A nanobody against a fungal rhodanese domain protein

The target was a rhodanese domain-containing protein from the fungal order Sordariales, and the sequence used may represent just one domain of it. The site comprised a helix, the loop running out of it, and neighboring parts of another helix and loop.

The target sequence was: MPIAIPHTCTKKALRQDGTPWYSDFPEPESTPSKTPSSEIYTLLSSSSLLAKNILLIDTRRTDCTGGTIQGSINIPAHSFYWSRKVIYDLCLRGGVKRVVFYCGSSNGRGPRCAAWMQDYIDSVGGDVELKAEVMVGGIRSWVKAYGGEMMEGYDEKVWEAVKQDEV

The binder, a nanobody, started as: QVQLVESGGGVVQPGRSLRLSCAASGFTSSNYAMGWYRQAPGKQRELVARISRRGTYTNYADSVKGRFTISRDNSKNTMYLQMNSLKPEDTAVYYCAASGLSSDDKITRHWGQGTQVTVSS

Numbering runs sequentially along each chain and follows no antibody scheme. All structures and outcomes here were computed, not measured. Each step altered the best design so far, called the incumbent, and was ranked against it.

The first step changed binder glycine 55 to alanine in CDR2 and arginine 109 to tyrosine in CDR3. The glycine's backbone had hydrogen-bonded to target Asp127, and the arginine had formed a salt bridge with target Glu29. The calculation strongly favored the pair, and this variant became the incumbent. Ala55 kept the backbone bond, and Tyr109 hydrogen-bonded to Glu29. Binder Tyr37 and Arg50 now reached that glutamate too, so the gain may have reflected a rearrangement around it, though neither change was tested alone.

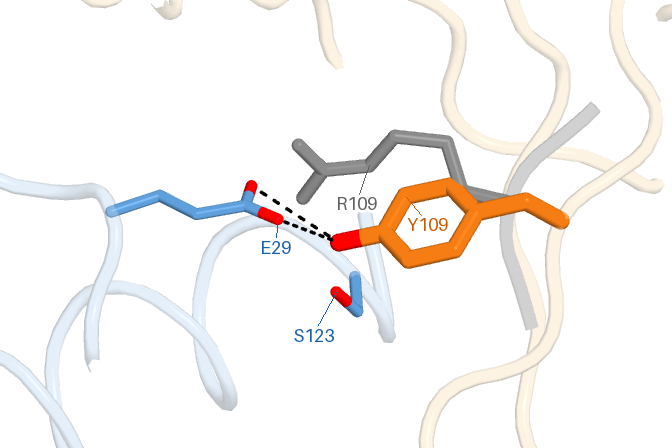
Arginine 109 to tyrosine is shown near target Glu29 and Ser123, with the old side chain gray, the new one orange and target residues blue. In every panel, a dashed line is a polar contact in that particular model; a bond that most other predictions lack is treated as absent in the text.

The second step changed arginine 50 to lysine in CDR2. The arginine had made salt bridges to target Glu29, Asp119 and Asp122, and a hydrogen bond to target Ser30. This was predicted to impair binding greatly. Lysine held only Asp122, and binder Tyr37 lost Glu29 as well. Positive charge alone was apparently insufficient, perhaps because arginine's broad guanidinium group can span several acids more readily than lysine's single amine.

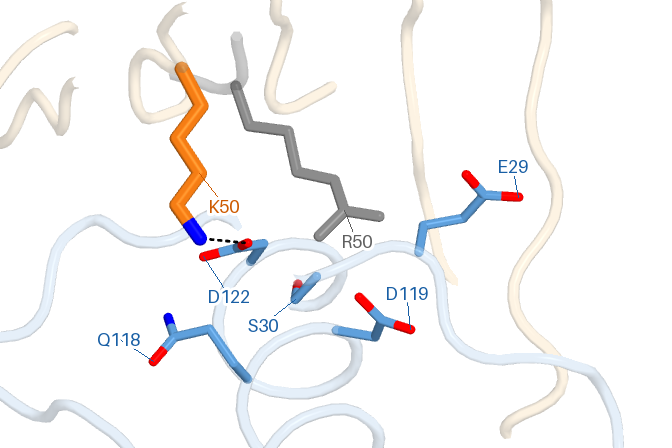
Arginine 50 to lysine, with target Glu29, Ser30, Asp119 and Asp122.

The third step combined arginine 50 to lysine with tyrosine 57 to asparagine. While the arginine engaged its acidic cluster, the tyrosine had lain against target Asp127, Val128 and Glu129, hydrogen-bonding to the backbone of Glu129. The combination was disfavored by the calculation. Lys50 again held only Asp122, while Asn57 bonded to the backbone of target Gly126 and Val128. The penalty was smaller than for lysine alone, so those bonds may have offered some compensation.

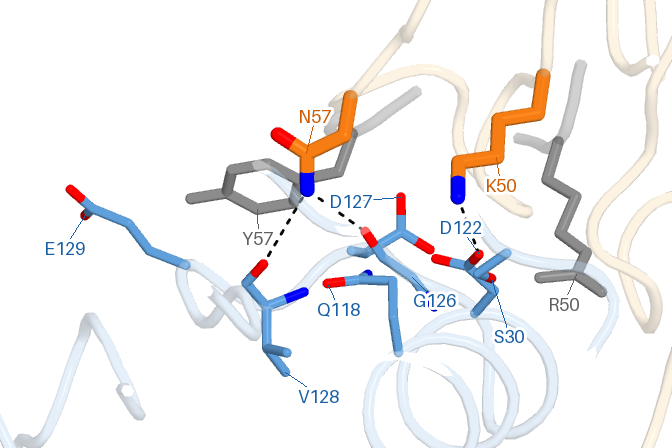
Arginine 50 to lysine and tyrosine 57 to asparagine, with target Asp122 and Gly126 through Glu129.

Next came serine 99 to threonine and tyrosine 109 to proline, both in CDR3. The serine had grazed target Ser123, and the tyrosine had bonded to target Glu29. Predicted binding was severely impaired, and the complex could not be modelled reliably. Proline lacks the tyrosine's hydroxyl and constrains the backbone, but the branched threonine could also have contributed.

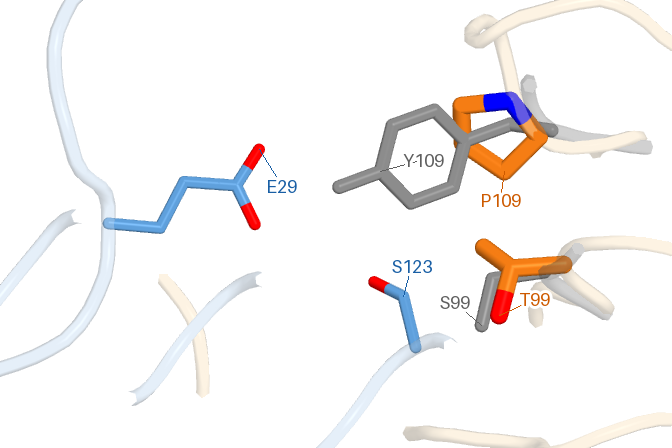
Serine 99 to threonine and tyrosine 109 to proline, overlaid on the incumbent's pose near target Glu29 and Ser123.

The fifth step changed arginine 50 to glutamine and arginine 53 to glutamate. Arg50 had bridged the target's acidic cluster, and Arg53 had rested on target Gly125 and bonded to its backbone. The calculation heavily disfavored this variant and left its placement uncertain. Removing two positive charges and adding a negative one probably suited this acidic surface poorly.

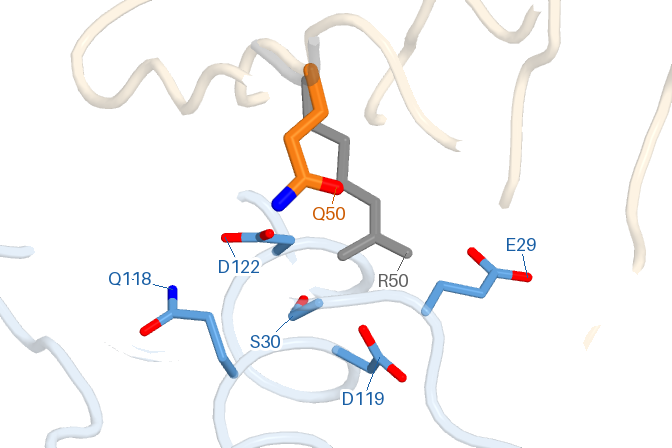
Arginine 50 to glutamine, overlaid on the incumbent's pose near target Glu29, Asp119 and Asp122.

The sixth step changed threonine 56 to serine in CDR2. The threonine had sat against target Asp127, hydrogen-bonding through both backbone and side chain. Predicted binding was essentially unchanged, and the incumbent stayed. Serine reproduced those contacts, suggesting that the threonine's methyl group added little.

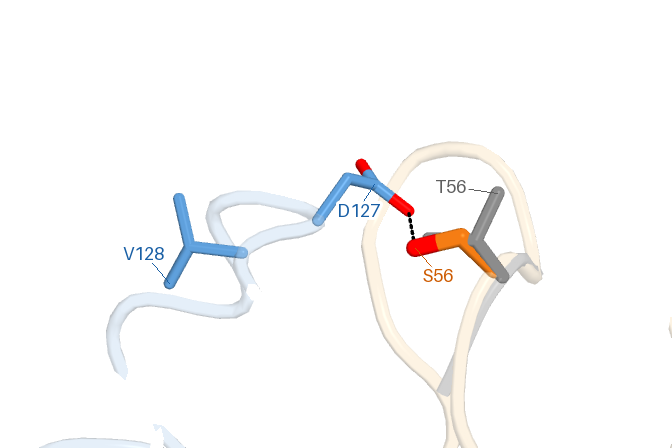
Threonine 56 to serine, with target Asp127 and Val128.

Then tyrosine 57 to isoleucine was paired with glycine 100 to tyrosine. Tyr57 had covered target Asp127 through Glu129, whereas Gly100, in CDR3, had only brushed target Ser123. Together they were predicted to impair binding sharply. Ile57 retained Asp127 and Val128 but lost Glu129, and Tyr100 gained no real contact. Either shorter reach at position 57 or lost flexibility at position 100 could have been responsible.

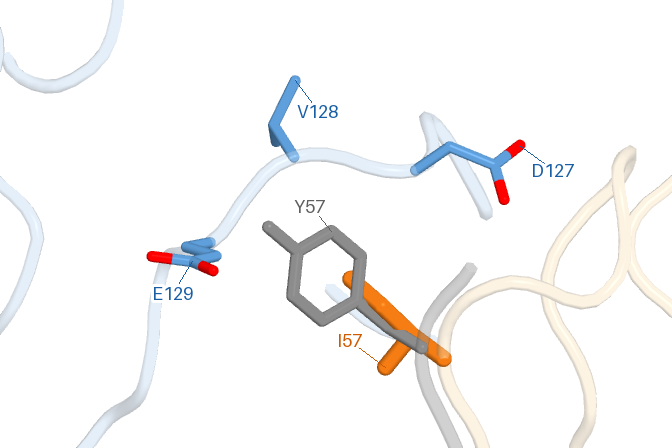
Tyrosine 57 to isoleucine, with target Asp127, Val128 and Glu129.

The eighth step changed leucine 101 to isoleucine in CDR3, where the leucine had leaned on target Tyr120. This was predicted to improve binding, and it was carried forward in the new incumbent. Ile101 touched target Ser123 and Val124 as well as Tyr120, and binder framework residue Leu47 now met target Glu29. Isoleucine branches closer to the backbone, which probably let the same hydrophobic bulk fit the helix more closely.

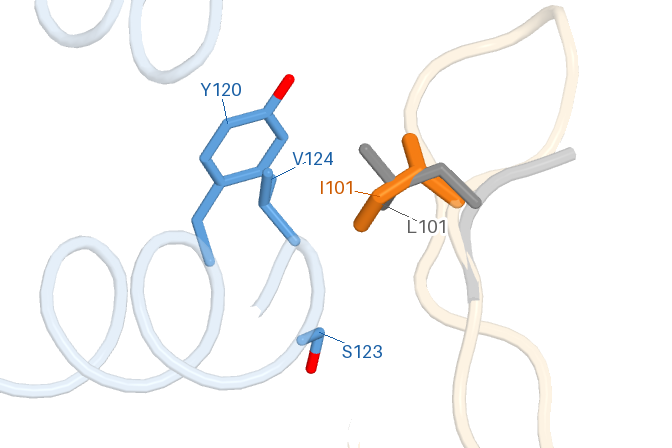
Leucine 101 to isoleucine, with target Tyr120, Ser123 and Val124.

The ninth step changed tyrosine 57 to glutamate, replacing the ring that lay along target Asp127, Val128 and Glu129. It was strongly disfavored, and the calculation gave no dependable arrangement of the two proteins. A carboxylate placed between two target acids would plausibly be repelled.

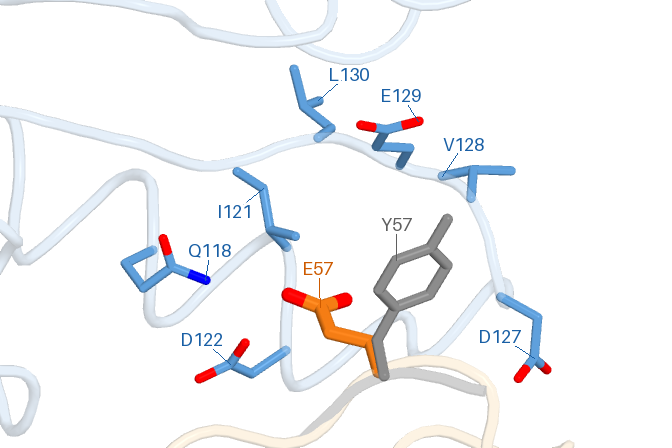
Tyrosine 57 to glutamate, overlaid on the incumbent's pose near target Asp127, Val128 and Glu129.

The tenth step joined arginine 53 to serine with lysine 106 to valine. The arginine had contacted target Gly125 and, through its backbone, Asp127, while the CDR3 lysine had skimmed target Trp82. A large impairment of binding was predicted, with no trustworthy structure to inspect. Both changes removed positive charge, which may have mattered, but their effects could not be separated.

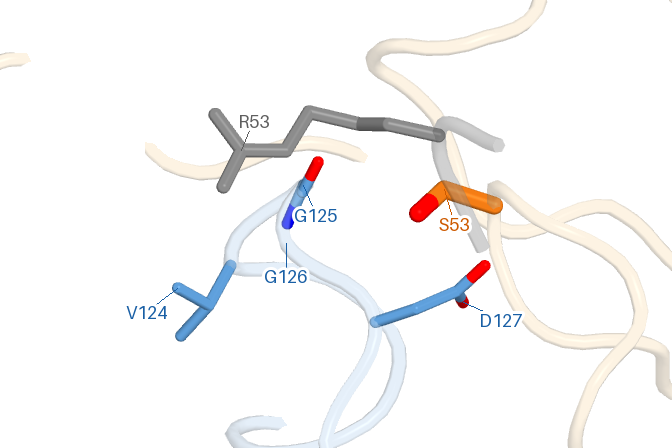
Arginine 53 to serine, with target Val124 through Asp127.

The eleventh step changed threonine 56 to arginine, replacing the hydroxyl that bonded to target Asp127. The calculation had no clear preference, so threonine remained. Arg56 kept the backbone bond and the packing but formed no salt bridge, and binder Tyr57 lost its bond to target Glu129. The backbone at position 56 seemed to matter more than the hydroxyl.

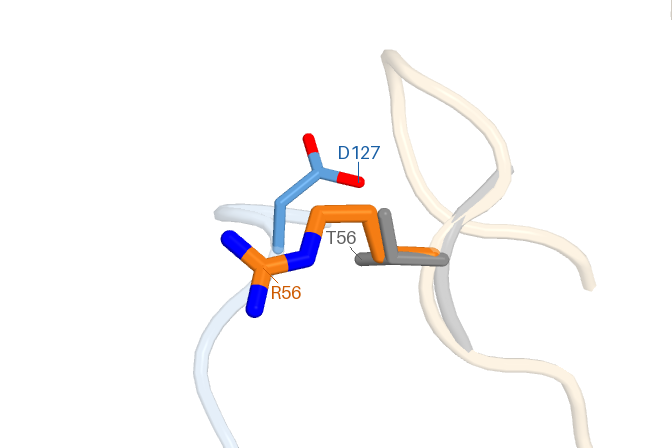
Threonine 56 to arginine, with target Asp127.

The twelfth step changed alanine 33 to tryptophan in CDR1 and isoleucine 107 to glutamine in CDR3. Both old residues had rested against target Ser123, and the isoleucine also against target Asp119. The calculation disfavored the pair by a wide margin and could not place the binder with confidence. Tryptophan may have crowded the helix, or glutamine may have given up useful nonpolar packing.

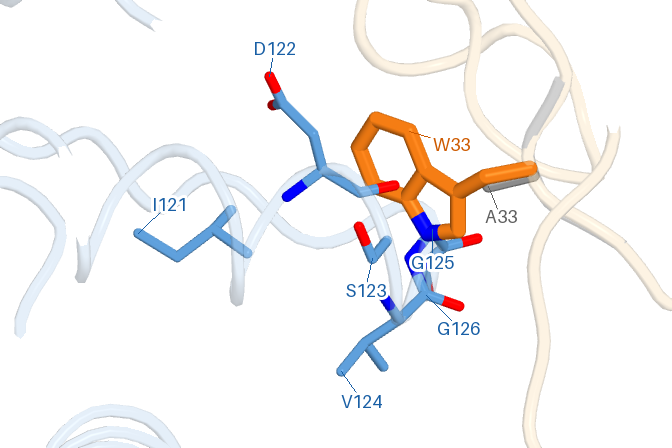
Alanine 33 to tryptophan, overlaid on the incumbent's pose near target Asp122, Ser123 and Val124.

Arginine 50 to serine followed, at the position linking target Glu29, Ser30, Asp119 and Asp122. It was predicted to impair binding severely, and no reliable complex emerged. Short, neutral serine presumably could not span the acids, consistent with the result for lysine.

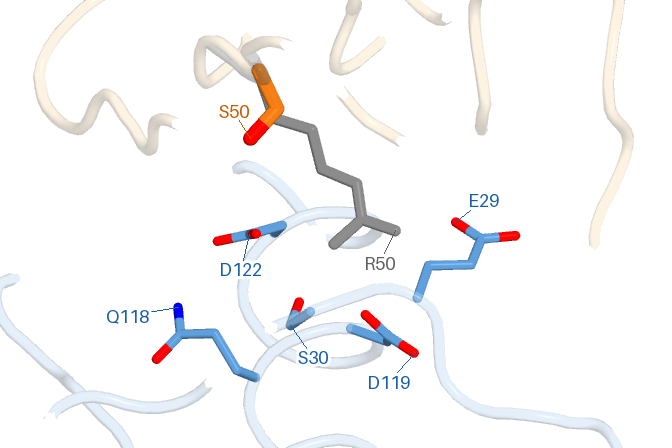
Arginine 50 to serine, overlaid on the incumbent's pose near target Glu29, Ser30, Asp119 and Asp122.

The fourteenth step combined threonine 56 to serine with aspartate 104 to tyrosine. The threonine had bonded to target Asp127, and the CDR3 aspartate had made only glancing contact with target Trp82. This variant was strongly disfavored by the calculation. Ser56 preserved its position's contacts, while Tyr104 found no stable partner. Since serine alone had been neutral, the change at 104 was the likely cause, although the contacts did not explain why.

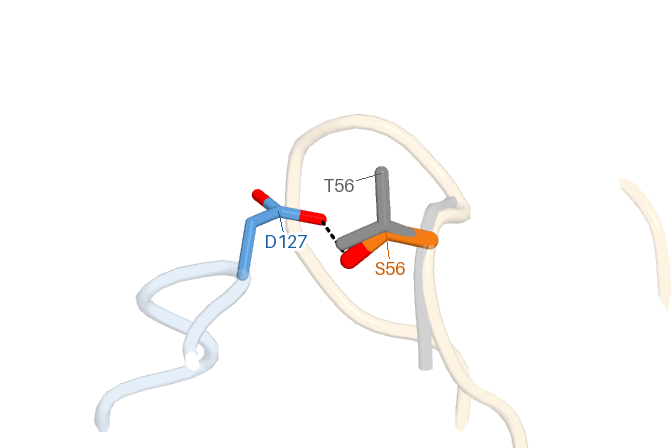
Threonine 56 to serine, with target Asp127.

The fifteenth step changed lysine 106 to tyrosine, at another position just within reach of target Trp82. Predicted binding was greatly impaired. The tyrosine settled against target Pro26 and Trp82, and binder Arg45 gained a salt bridge to target Glu29. However, binder Tyr37 and Arg50 lost their bonds to Glu29, and binder Asp105 no longer lay against target Lys85. The new packing apparently came at the expense of a more valuable network.

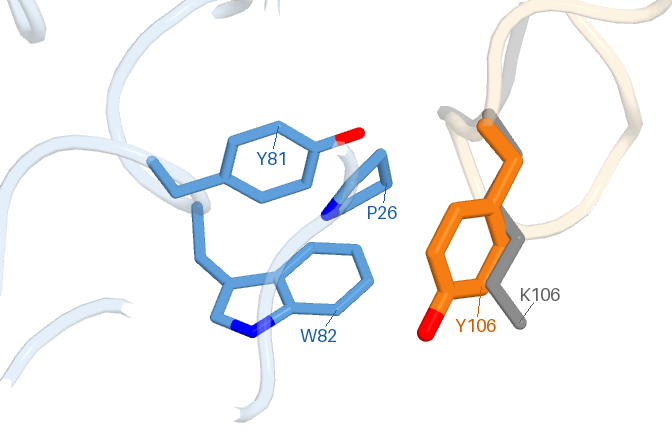
Lysine 106 to tyrosine, with target Pro26, Tyr81 and Trp82.

Next was serine 52 to asparagine in CDR2. The serine had nestled against target Gly125 and Asp127, hydrogen-bonding to the aspartate. The calculation heavily disfavored the change and left the binding geometry unresolved. Asparagine can also form hydrogen bonds, so the likelier problem was its size where the two loops met closely.

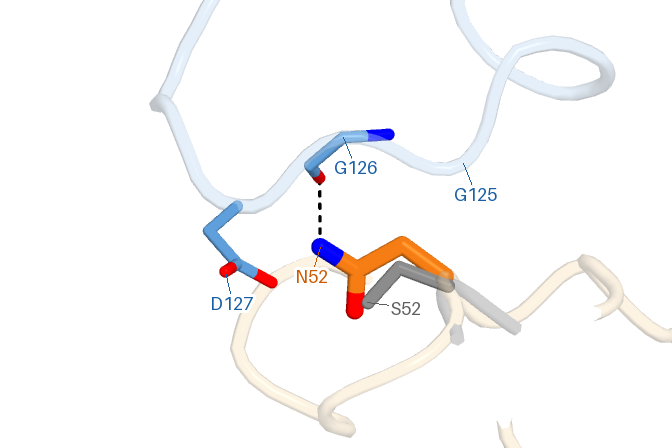
Serine 52 to asparagine, with target Gly125, Gly126 and Asp127.

The seventeenth step changed threonine 56 to proline, where backbone and hydroxyl had both held target Asp127. This was predicted to impair binding greatly. Pro56 made no lasting target contact. Elsewhere, binder Ala33 lost target Ser123, and the Tyr37 bond and Leu47 packing to target Glu29 disappeared, although other binder residues gained contacts there. Proline has no backbone amide hydrogen, so it probably removed the bond that serine and arginine had both preserved.

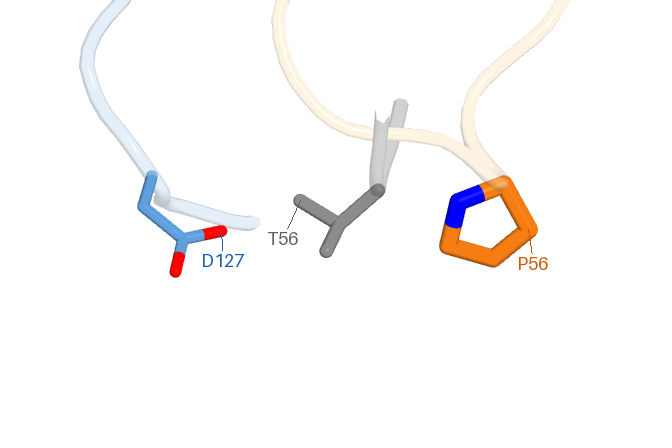
Threonine 56 to proline, with target Asp127.

The eighteenth step changed threonine 56 to lysine, again at the contact with target Asp127. Predicted binding stayed about level, and the incumbent was retained. Like arginine, lysine kept the backbone bond and packing, while binder Tyr57 lost its bond to target Glu129. This again pointed to the backbone as the important part of position 56.

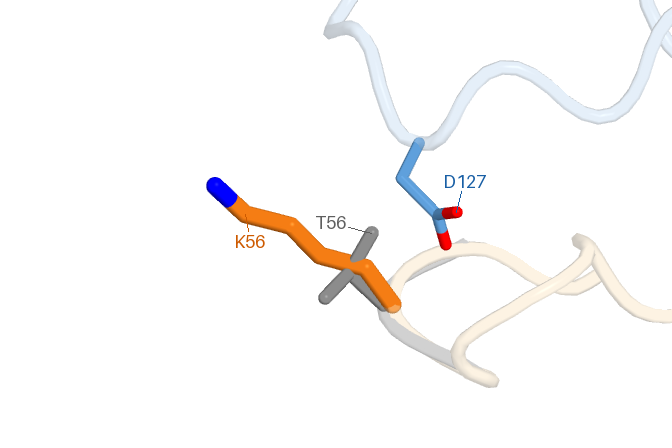
Threonine 56 to lysine, with target Asp127.

The best design overall came from the eighth step and carried glycine 55 to alanine, leucine 101 to isoleucine and arginine 109 to tyrosine. The calculation strongly favored it over the start and modelled its interface with confidence.

Its sequence was: QVQLVESGGGVVQPGRSLRLSCAASGFTSSNYAMGWYRQAPGKQRELVARISRRATYTNYADSVKGRFTISRDNSKNTMYLQMNSLKPEDTAVYYCAASGISSDDKITYHWGQGTQVTVSS

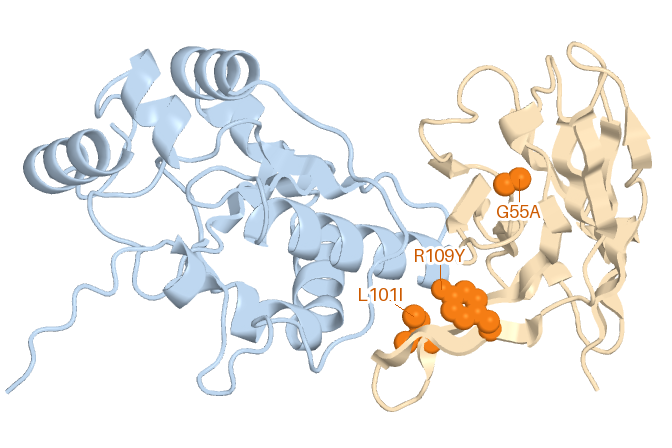
The whole final complex, with the target pale blue, the binder pale orange and side chains differing from the start as orange spheres.

Taken together, the predictions favored a binder that gripped the target's acids with CDR2 and covered its helix with CDR3. They preferred arginine at binder position 50, spanning target Glu29, Asp119 and Asp122, with binder Tyr37 and Tyr109 also bonding to Glu29, although Tyr109 was favored only in company with Ala55. Binder residues 52 through 56 surrounded target Asp127, largely through backbone bonds. There the predictions favored a small serine at 52 and accepted threonine, serine, arginine or lysine at 56. Binder Tyr57 lay along the target loop, and isoleucine was preferred to leucine at 101, joining binder Ala33 and Ile107 on the helix.

The predictions argued against replacing binder Arg50, enlarging Ser52, or placing proline at 56 or an acid at 57. They also disfavored tyrosine at 106 and probably at 104, even though the original residues there scarcely met the target.